The target was a YciI family protein from Nevskia.

Target sequence: MKHFLVESTYLVPLATLETVRGAHRVYLQAGIDQGMVLCAGPQASGVGGVILVRGDSQETIEAFFASDPYVREGFARYRYVEFKPVLHAPLLADWTGAA

Starting minibinder sequence: MRFARAYDRVRRLVGEGDFDGALFVLLFIGAYDLALGPEISAEDEARFERELDQSSAALAEEPPATRRRVLRREREALERMARRRQ

Here is the predicted structure of the unmutated complex.
């Protein structure tokens, strides 16, 4: 199990993103329900979003996001940063896979 | 004229032969026109300029084929926005 910070950068106005934002959030909620996505939200600057996810590989995570409305429409560029969650709040022990 | 600085940028880009760049700015203007009412506040104008600069810089990092795809998809989204307003 690998863990990723996914950073999105918007390529279009926020007004354009709004046309699919509801569908995007529904898609991410499905990822949360499957146990892949921990949390997600827009950056305070407005330039993009941040998503914390886990999966078998970056290829698996990219395959999941291929159907994300933001990616399908080409409205955002996603960047993937793998990390090891060596420090975490106790309530996240299961998601992080801490031993 | 609303978006006067952005229209100046369009004119410069056309003069330089950067027609995709000019179209990108025009689509940005169009999205804001459909999202905002007839009056544009100073805050709205500042947000427009910030978003345009940020997205232009991000898109400039993409290959030409990707840039053209974004333009096509944004145009399609703009058409949907226009239909909902009618």
């Amino acid at each position: 199990m690998k863990h990723f910070l996914v950073e999105s950068t918007y390529l279009v106005p926020l007004a354009t993103l709004e046309t699919v934002r509801g569908a995007h959030r529904v898609y991410l909620q499905a990822g949360i329900d499957q146990g892949m996505v921990l949390c997600a939200g827009p950056q305070a600057s407005g330039v993009g979003g941040v998503i914390l996810v886990r999966g078998d590989s970056q290829e698996t995570i990219e395959a999941f996001f291929a159907s994300d409305p933001y990616v399908r429409e080409g409205f955002a560029r996603y960047r993937y940063v793998e990390f090891k969650p060596v420090l975490h709040a106790p309530l996240l022990a299961d998601w992080t896979g801490a031993a | 004229m609303r978006f006067a600085r952005a229209y100046d940028r369009v004119r410069r880009l056309v003069g330089e032969g950067d027609f995709d760049g000019a179209l990108f700015v025009l689509l940005f203007i169009g999205a804001y026109d459909l999202a905002l009412g007839p009056e544009i506040s100073a805050e709205d104008e500042a947000r427009f300029e910030r978003e345009l600069d940020q997205s232009s810089a991000a898109l400039a990092e993409e290959p030409p084929a990707t840039r053209r795809r974004v333009l096509r998809r944004e145009r399609e989204a703009l058409e949907r926005m226009a239909r909902r307003r009618q």

All structures and binding effects described here come from computation, and none was measured.

## Candidate 1: V70→A

The change V70→A, in binder helix 4, was predicted to diminish binding sharply relative to the starting design, which remained the parent. V70 had rested against target L11, whereas the alanine variant had no reliable bound arrangement. Alanine lacks the two methyl branches of valine and probably could not reach this hydrophobic loop residue.

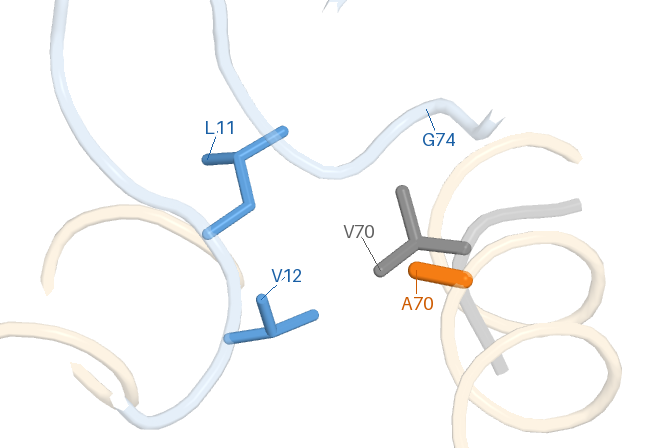
V70→A beside target L11, V12 and G74, with the old side chain in gray, the new one in orange and target residues in blue. The close-ups each come from a single predicted structure, whose polar contacts are dashed; only those that persist from model to model count as bonds in the text.

## Candidate 2: A58→W

A large loss of binding was predicted for A58→W, in binder helix 3, and the change was discarded. The backbone of A58 had formed a hydrogen bond with R77 on a target strand. With tryptophan, the binder could not be placed with confidence, suggesting that the bulky indole prevented the close approach this bond requires.

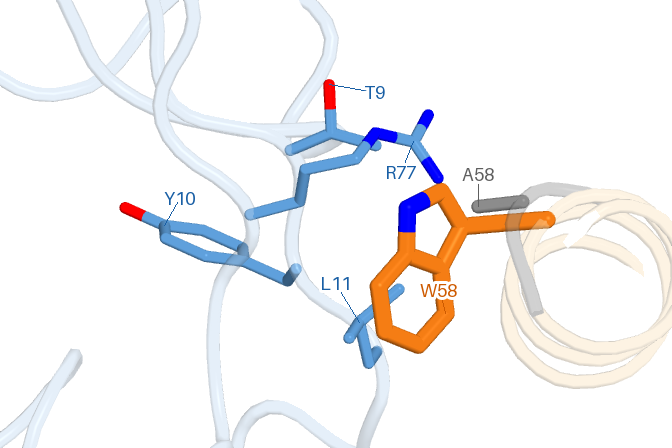
A58→W near target T9, Y10, L11 and R77, with the variant superimposed on the parent's pose.

## Candidate 3: E51→F, E74→R, A77→M

Together, E51→F in binder helix 3 and E74→R and A77→M in helix 4 were predicted to impair binding severely, and none was kept. In the parent, E51 lay against target L14 and hydrogen-bonded to its backbone, while E74 touched target V12 and A77 touched target F75. The candidate gave no dependable complex. Phenylalanine cannot replace the glutamate hydrogen bond, but the charge reversal or the larger methionine could also have been responsible.

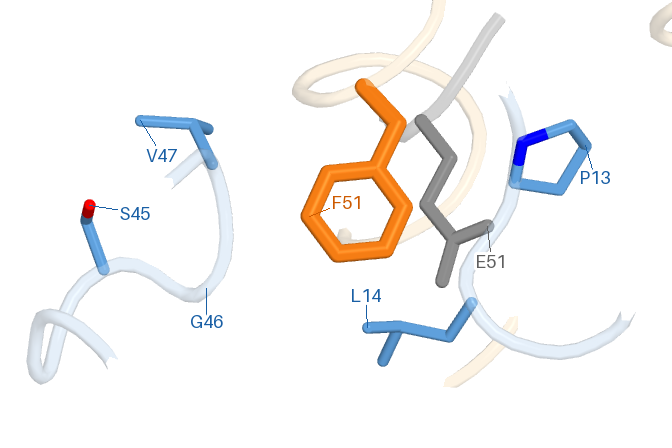
E51→F near target P13, L14, S45, G46 and V47.

## Candidate 4: R69→Y

R69→Y, in binder helix 4, was predicted to boost binding, and this candidate became the parent. The arginine had only grazed target G74. The tyrosine hydrogen-bonded to the backbone of target R72 and lay against target E73 and G74, and binder V70 also gained contact with G74. An aromatic ring bearing a hydroxyl seemed to suit the exposed backbone at the end of this target helix.

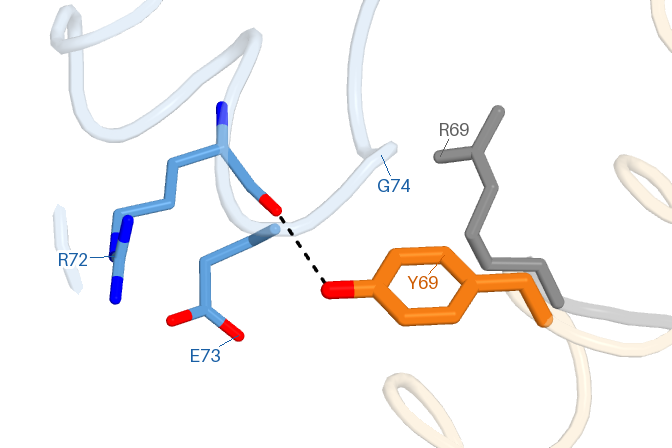
R69→Y beside target R72, E73 and G74.

## Candidate 5: E62→M

Introducing E62→M into the loop between binder helices 3 and 4 was predicted to diminish binding greatly, so the parent was retained. E62 had formed a salt bridge with target R77, and no trustworthy pose emerged without it. Methionine is comparably long but uncharged, which suggested that reach alone was insufficient.

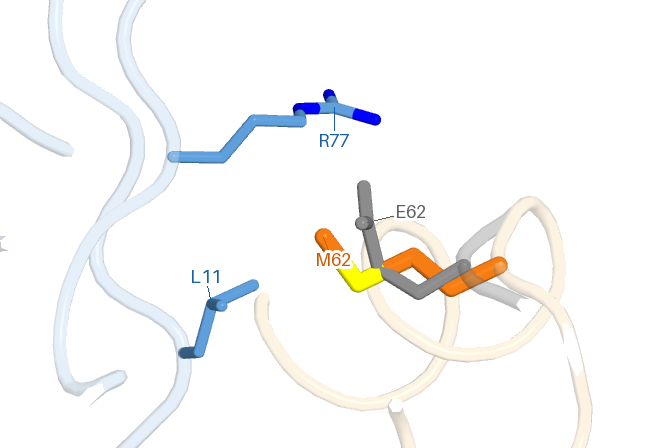
E62→M near target L11 and R77.

## Candidate 6: S55→W

The change S55→W, in binder helix 3, was predicted to impair binding heavily and was not adopted. The serine had sat against target L11 and hydrogen-bonded to the backbone of target Y10. The tryptophan variant had no well-defined placement on the target. The likeliest cause was excess bulk where the helix passed close to the target backbone.

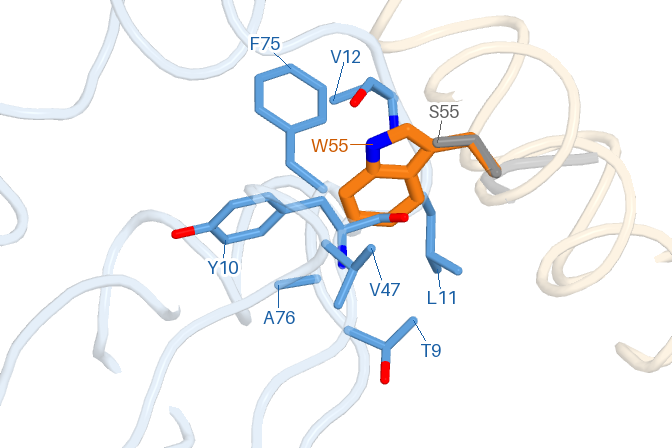
S55→W superimposed on the parent's pose, among target residues including Y10, L11, V12 and V47.

## Candidate 7: A31→V, Y69→E, E74→D

Combining A31→V in binder helix 2 with Y69→E and E74→D in helix 4 was predicted to diminish binding markedly, and the parent stood. V31 kept the contact with target P13 and added target A15, while D74 stayed on target V12 and gained a hydrogen bond to target T16. However, E69 held none of the tyrosine's contacts with target R72, E73 and G74, and binder V70 lost target G74. These losses may have outweighed the gains, although no single change could be blamed.

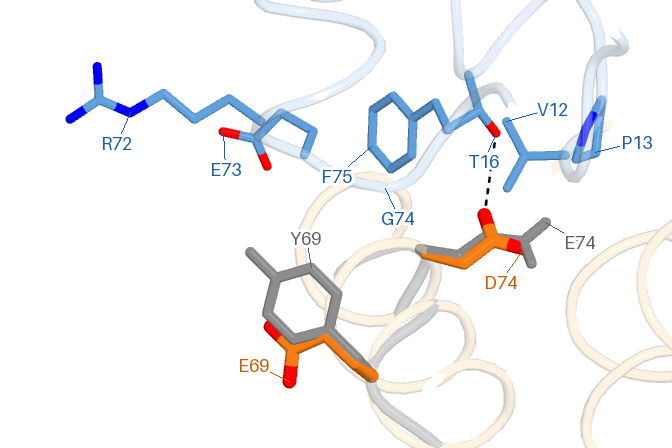
E74→D and Y69→E near target V12, P13, T16 and R72 to F75.

## Candidate 8: E62→A

E62→A, in the binder loop after helix 3, was predicted to impair binding severely and was rejected. It removed the carboxylate that had paired with target R77, leaving the binding mode uncertain. A small neutral residue thus fared like the long neutral methionine, pointing to loss of the salt bridge as the shared cause.

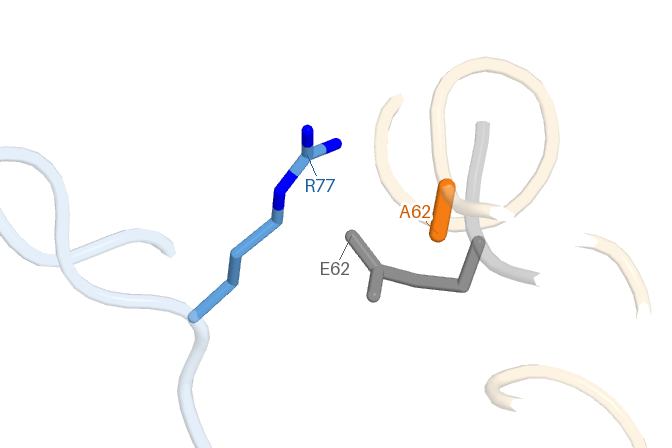
E62→A opposite target R77.

## Candidate 9: P63→S

P63→S, in the same binder loop, was predicted to leave binding essentially unchanged, and the parent kept its proline. Neither residue made a lasting contact with the target. The rigidity of proline appeared dispensable here, even though the position adjoined the sensitive E62.

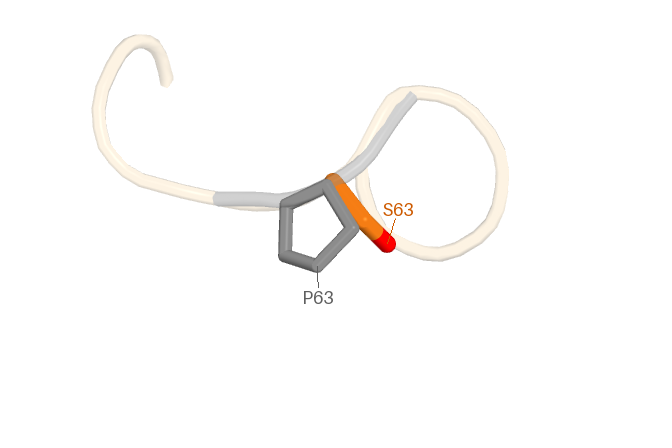
P63→S, with no target residue near enough to be drawn.

## Candidate 10: E62→D

The loop change E62→D was predicted to diminish binding steeply and was set aside. The parent's salt bridge to target R77 gave way to a complex that could not be modelled reliably. Aspartate keeps the negative charge but is one methylene shorter. Together with the methionine and alanine results, this implied that the position needed both the charge and the reach of glutamate.

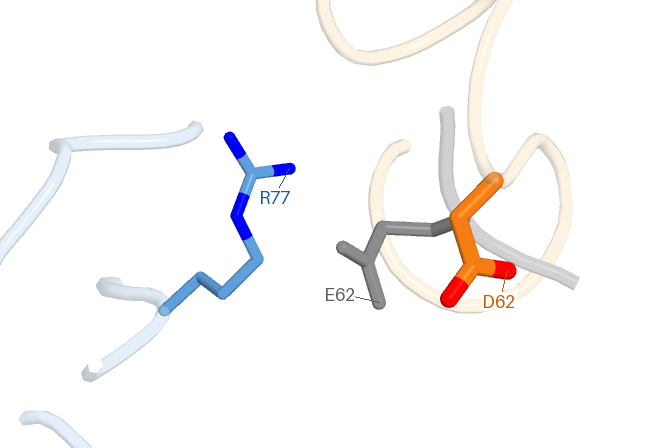
E62→D opposite target R77, with the variant superimposed on the parent's pose.

## Candidate 11: E51→F, E62→F, V70→Y

The set of E51→F in binder helix 3, E62→F in the following loop and V70→Y in helix 4 was predicted to impair binding greatly, and all three were dropped. No convincing pose was found. The changes removed the hydrogen bond from E51 to the target L14 backbone and the salt bridge from E62 to target R77, and put a large ring where V70 had met target L11 and G74. Given the earlier results, losing E62 might have been enough, so little could be concluded about the other two changes.

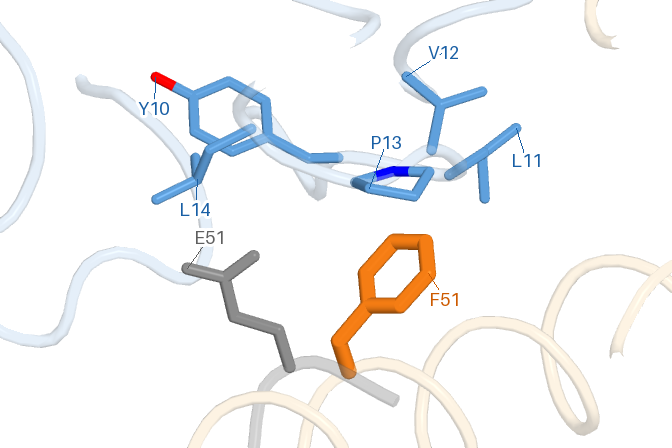
E51→F near target Y10, L11, V12, P13 and L14.

## Candidate 12: E74→Q

With E74→Q in binder helix 4, the design was predicted to bind better, and it became the parent. Both side chains lay against target V12, so the contacts did not explain the gain. One possibility was that a neutral amide was easier to bury beside this hydrophobic residue than a carboxylate of similar size. The charged residues tried here, arginine and aspartate, had come with other changes and offered no clean test.

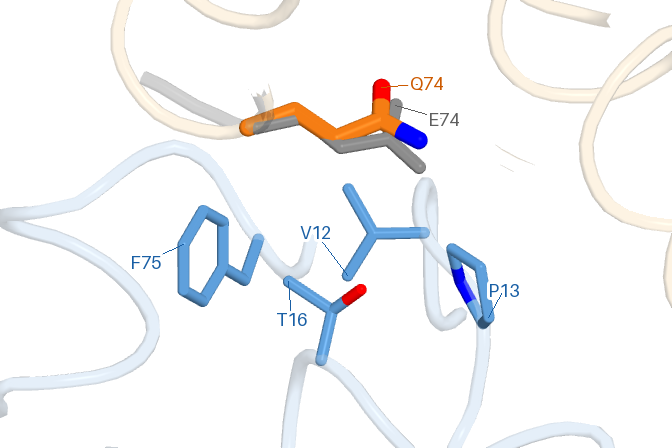
E74→Q near target V12, P13, T16 and F75.

## Candidate 13: M81→R

M81→R, in binder helix 4, was predicted to diminish binding and was not carried forward. Methionine had touched A15 and T19 on a target helix, whereas arginine touched only T19. Elsewhere, binder A31, A58 and E62 gained packing against target T16, T9 and R77, respectively, but binder Y69 lost target G74 and binder R73 lost target F75. The small, largely nonpolar patch probably suited methionine better than a charged group.

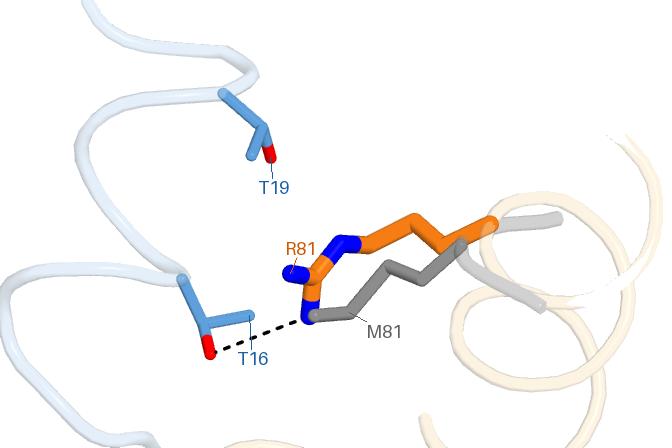
M81→R near target T16 and T19, with the parent binder superimposed on the new pose.

## Candidate 14: E51→R

The charge reversal E51→R, in binder helix 3, was predicted to impair binding, leaving the parent in place. Glutamate had packed against target L14 and hydrogen-bonded to its backbone. Arginine instead bonded to the backbone of target S45 and G46 and leaned on G46. Binder E62 gained packing with target R77, but binder L59 lost target L11 and binder R73 lost target F75. Like phenylalanine, arginine cannot accept a hydrogen bond from a backbone amide, and its new partners apparently did not compensate.

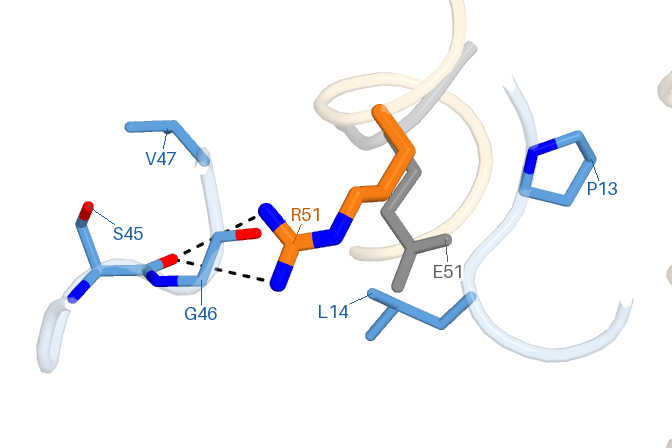
E51→R near target P13, L14, S45, G46 and V47.

## Candidate 15: R73→F

For R73→F, in binder helix 4, the prediction was a large drop in binding, and the arginine was retained. It had formed a salt bridge with target E73 and packed against target E73 and F75. With phenylalanine, no pose was well supported. A rigid, uncharged ring presumably could not substitute for a flexible side chain that offered both packing and a complementary charge.

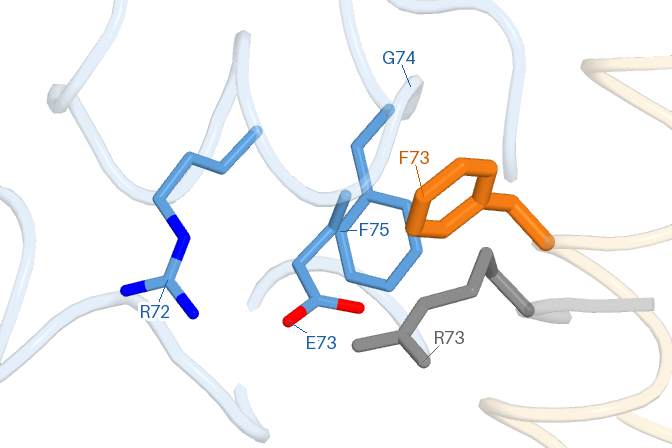
R73→F near target R72, E73, G74 and F75.

## Candidate 16: V70→I

V70→I, in binder helix 4, was predicted to improve binding and gave the next parent. The valine had by now been touching only target G74, whereas isoleucine reached target L11. Binder F24 and F28 also closed on L11, and the backbone of binder A31 gained a hydrogen bond to target T16. In exchange, binder Y69 lost its contacts with target R72 and G74, and binder R73 no longer packed against target E73. The extra carbon probably completed a hydrophobic cluster around L11, consistent with the poor result for alanine.

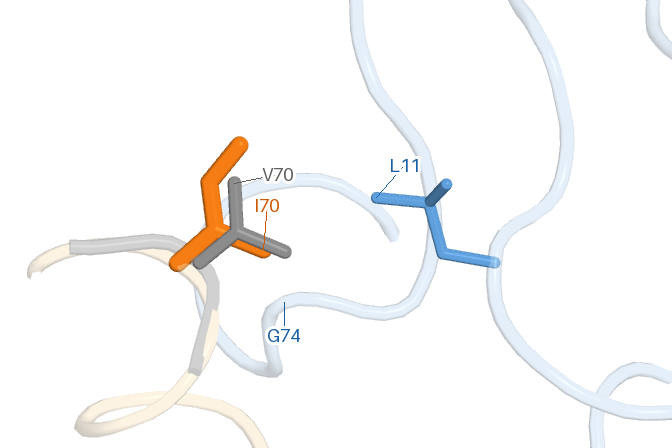
V70→I near target L11 and G74, with the parent binder superimposed on the new pose.

## Candidate 17: A77→H

The change A77→H, in binder helix 4, was predicted to diminish binding sharply and was discarded. Alanine had fitted against target E73 and F75, while histidine kept F75 and traded E73 for target T19. Binder Y69 regained its hydrogen bond to the target R72 backbone, and binder I70 touched target G74. However, binder F28 lost target L11, binder A31 lost target T16, and binder R73 came close to the like-charged target R72. The larger side chain may have shifted the binder and loosened the hold of helix 2.

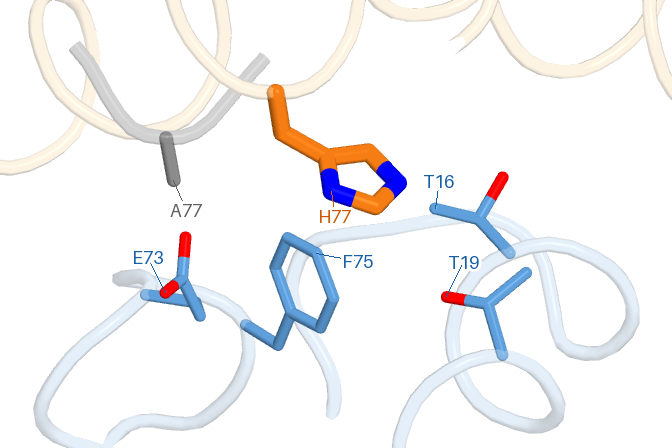
A77→H near target T16, T19, E73 and F75.

## Candidate 18: S55→G, S56→G, Y69→R

S55→G and S56→G in binder helix 3, together with Y69→R in helix 4, were predicted to boost binding, and all three were kept. G55 gave up the serine's hydrogen bond to the target Y10 backbone and only brushed target Y10 and L11. Positions 56 and 69 had no persistent target contact before or after, while binder I70 gained target G74. The contacts did not clearly account for the gain, and no change could be credited alone. Glycine at 55 may have allowed a closer approach, in keeping with the poor result for tryptophan.

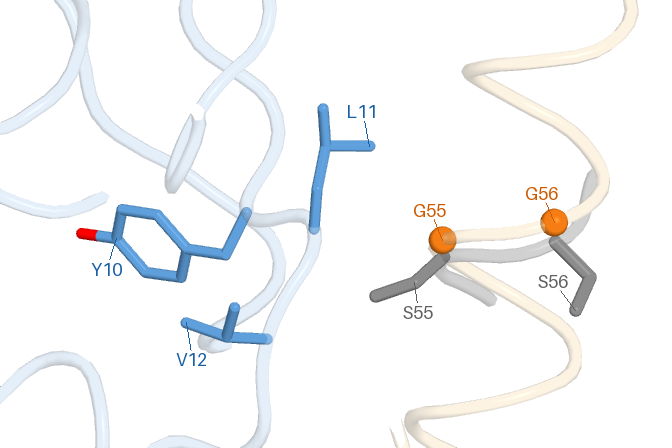
S55→G and S56→G near target Y10, L11 and V12.

## Final design and target preferences

Candidate 18 was the best design overall, with a confidently modelled interface and much stronger predicted binding than the start. It carried S55→G, S56→G, V70→I and E74→Q, position 69 having returned to arginine.

Final sequence: MRFARAYDRVRRLVGEGDFDGALFVLLFIGAYDLALGPEISAEDEARFERELDQGGAALAEEPPATRRRILRRQREALERMARRRQ

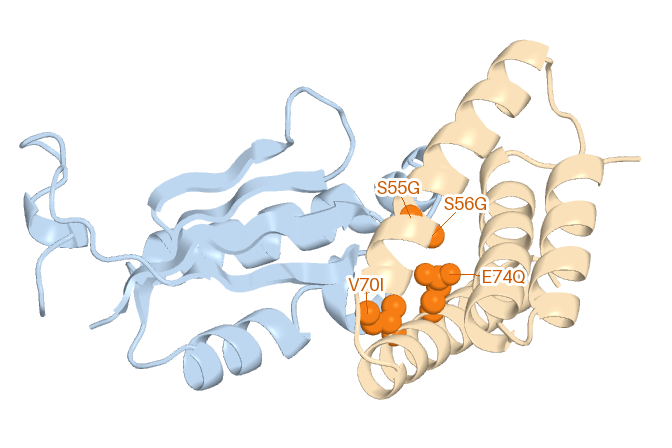
The final complex, with the target in pale blue, the binder in pale orange and side chains that differ from the start as orange spheres.

The predictions favored a hydrophobic cover for the target's L11–P13 loop. Binder F24, F28, L59 and I70 surrounded L11, and binder F28, A31 and Y32 met P13. At binder position 70, isoleucine was preferred to valine, and valine to alanine. Glutamine was preferred to glutamate at binder position 74, where it finally packed against target V12, G74 and F75 and hydrogen-bonded to the backbone of target L11 and G74. Binder M81 suited the patch at target T19 better than arginine did.

Around this core, the predictions favored specific polar partners: binder E62 for target R77, and binder E51 for the target L14 backbone. Binder E61 also paired with target R77 and R79, and binder R80 with target E73, although neither was varied. Arginine was preferred to phenylalanine at binder position 73. Tyrosine at binder position 69 helped early but appeared dispensable once I70 was present.

Small residues were favored at binder positions 55, 58 and 77, where the helices ran close to the target. The predictions argued against adding bulk at those sites, shortening the side chain at 70, reversing the charge at 51, and neutralizing or shortening the glutamate at 62.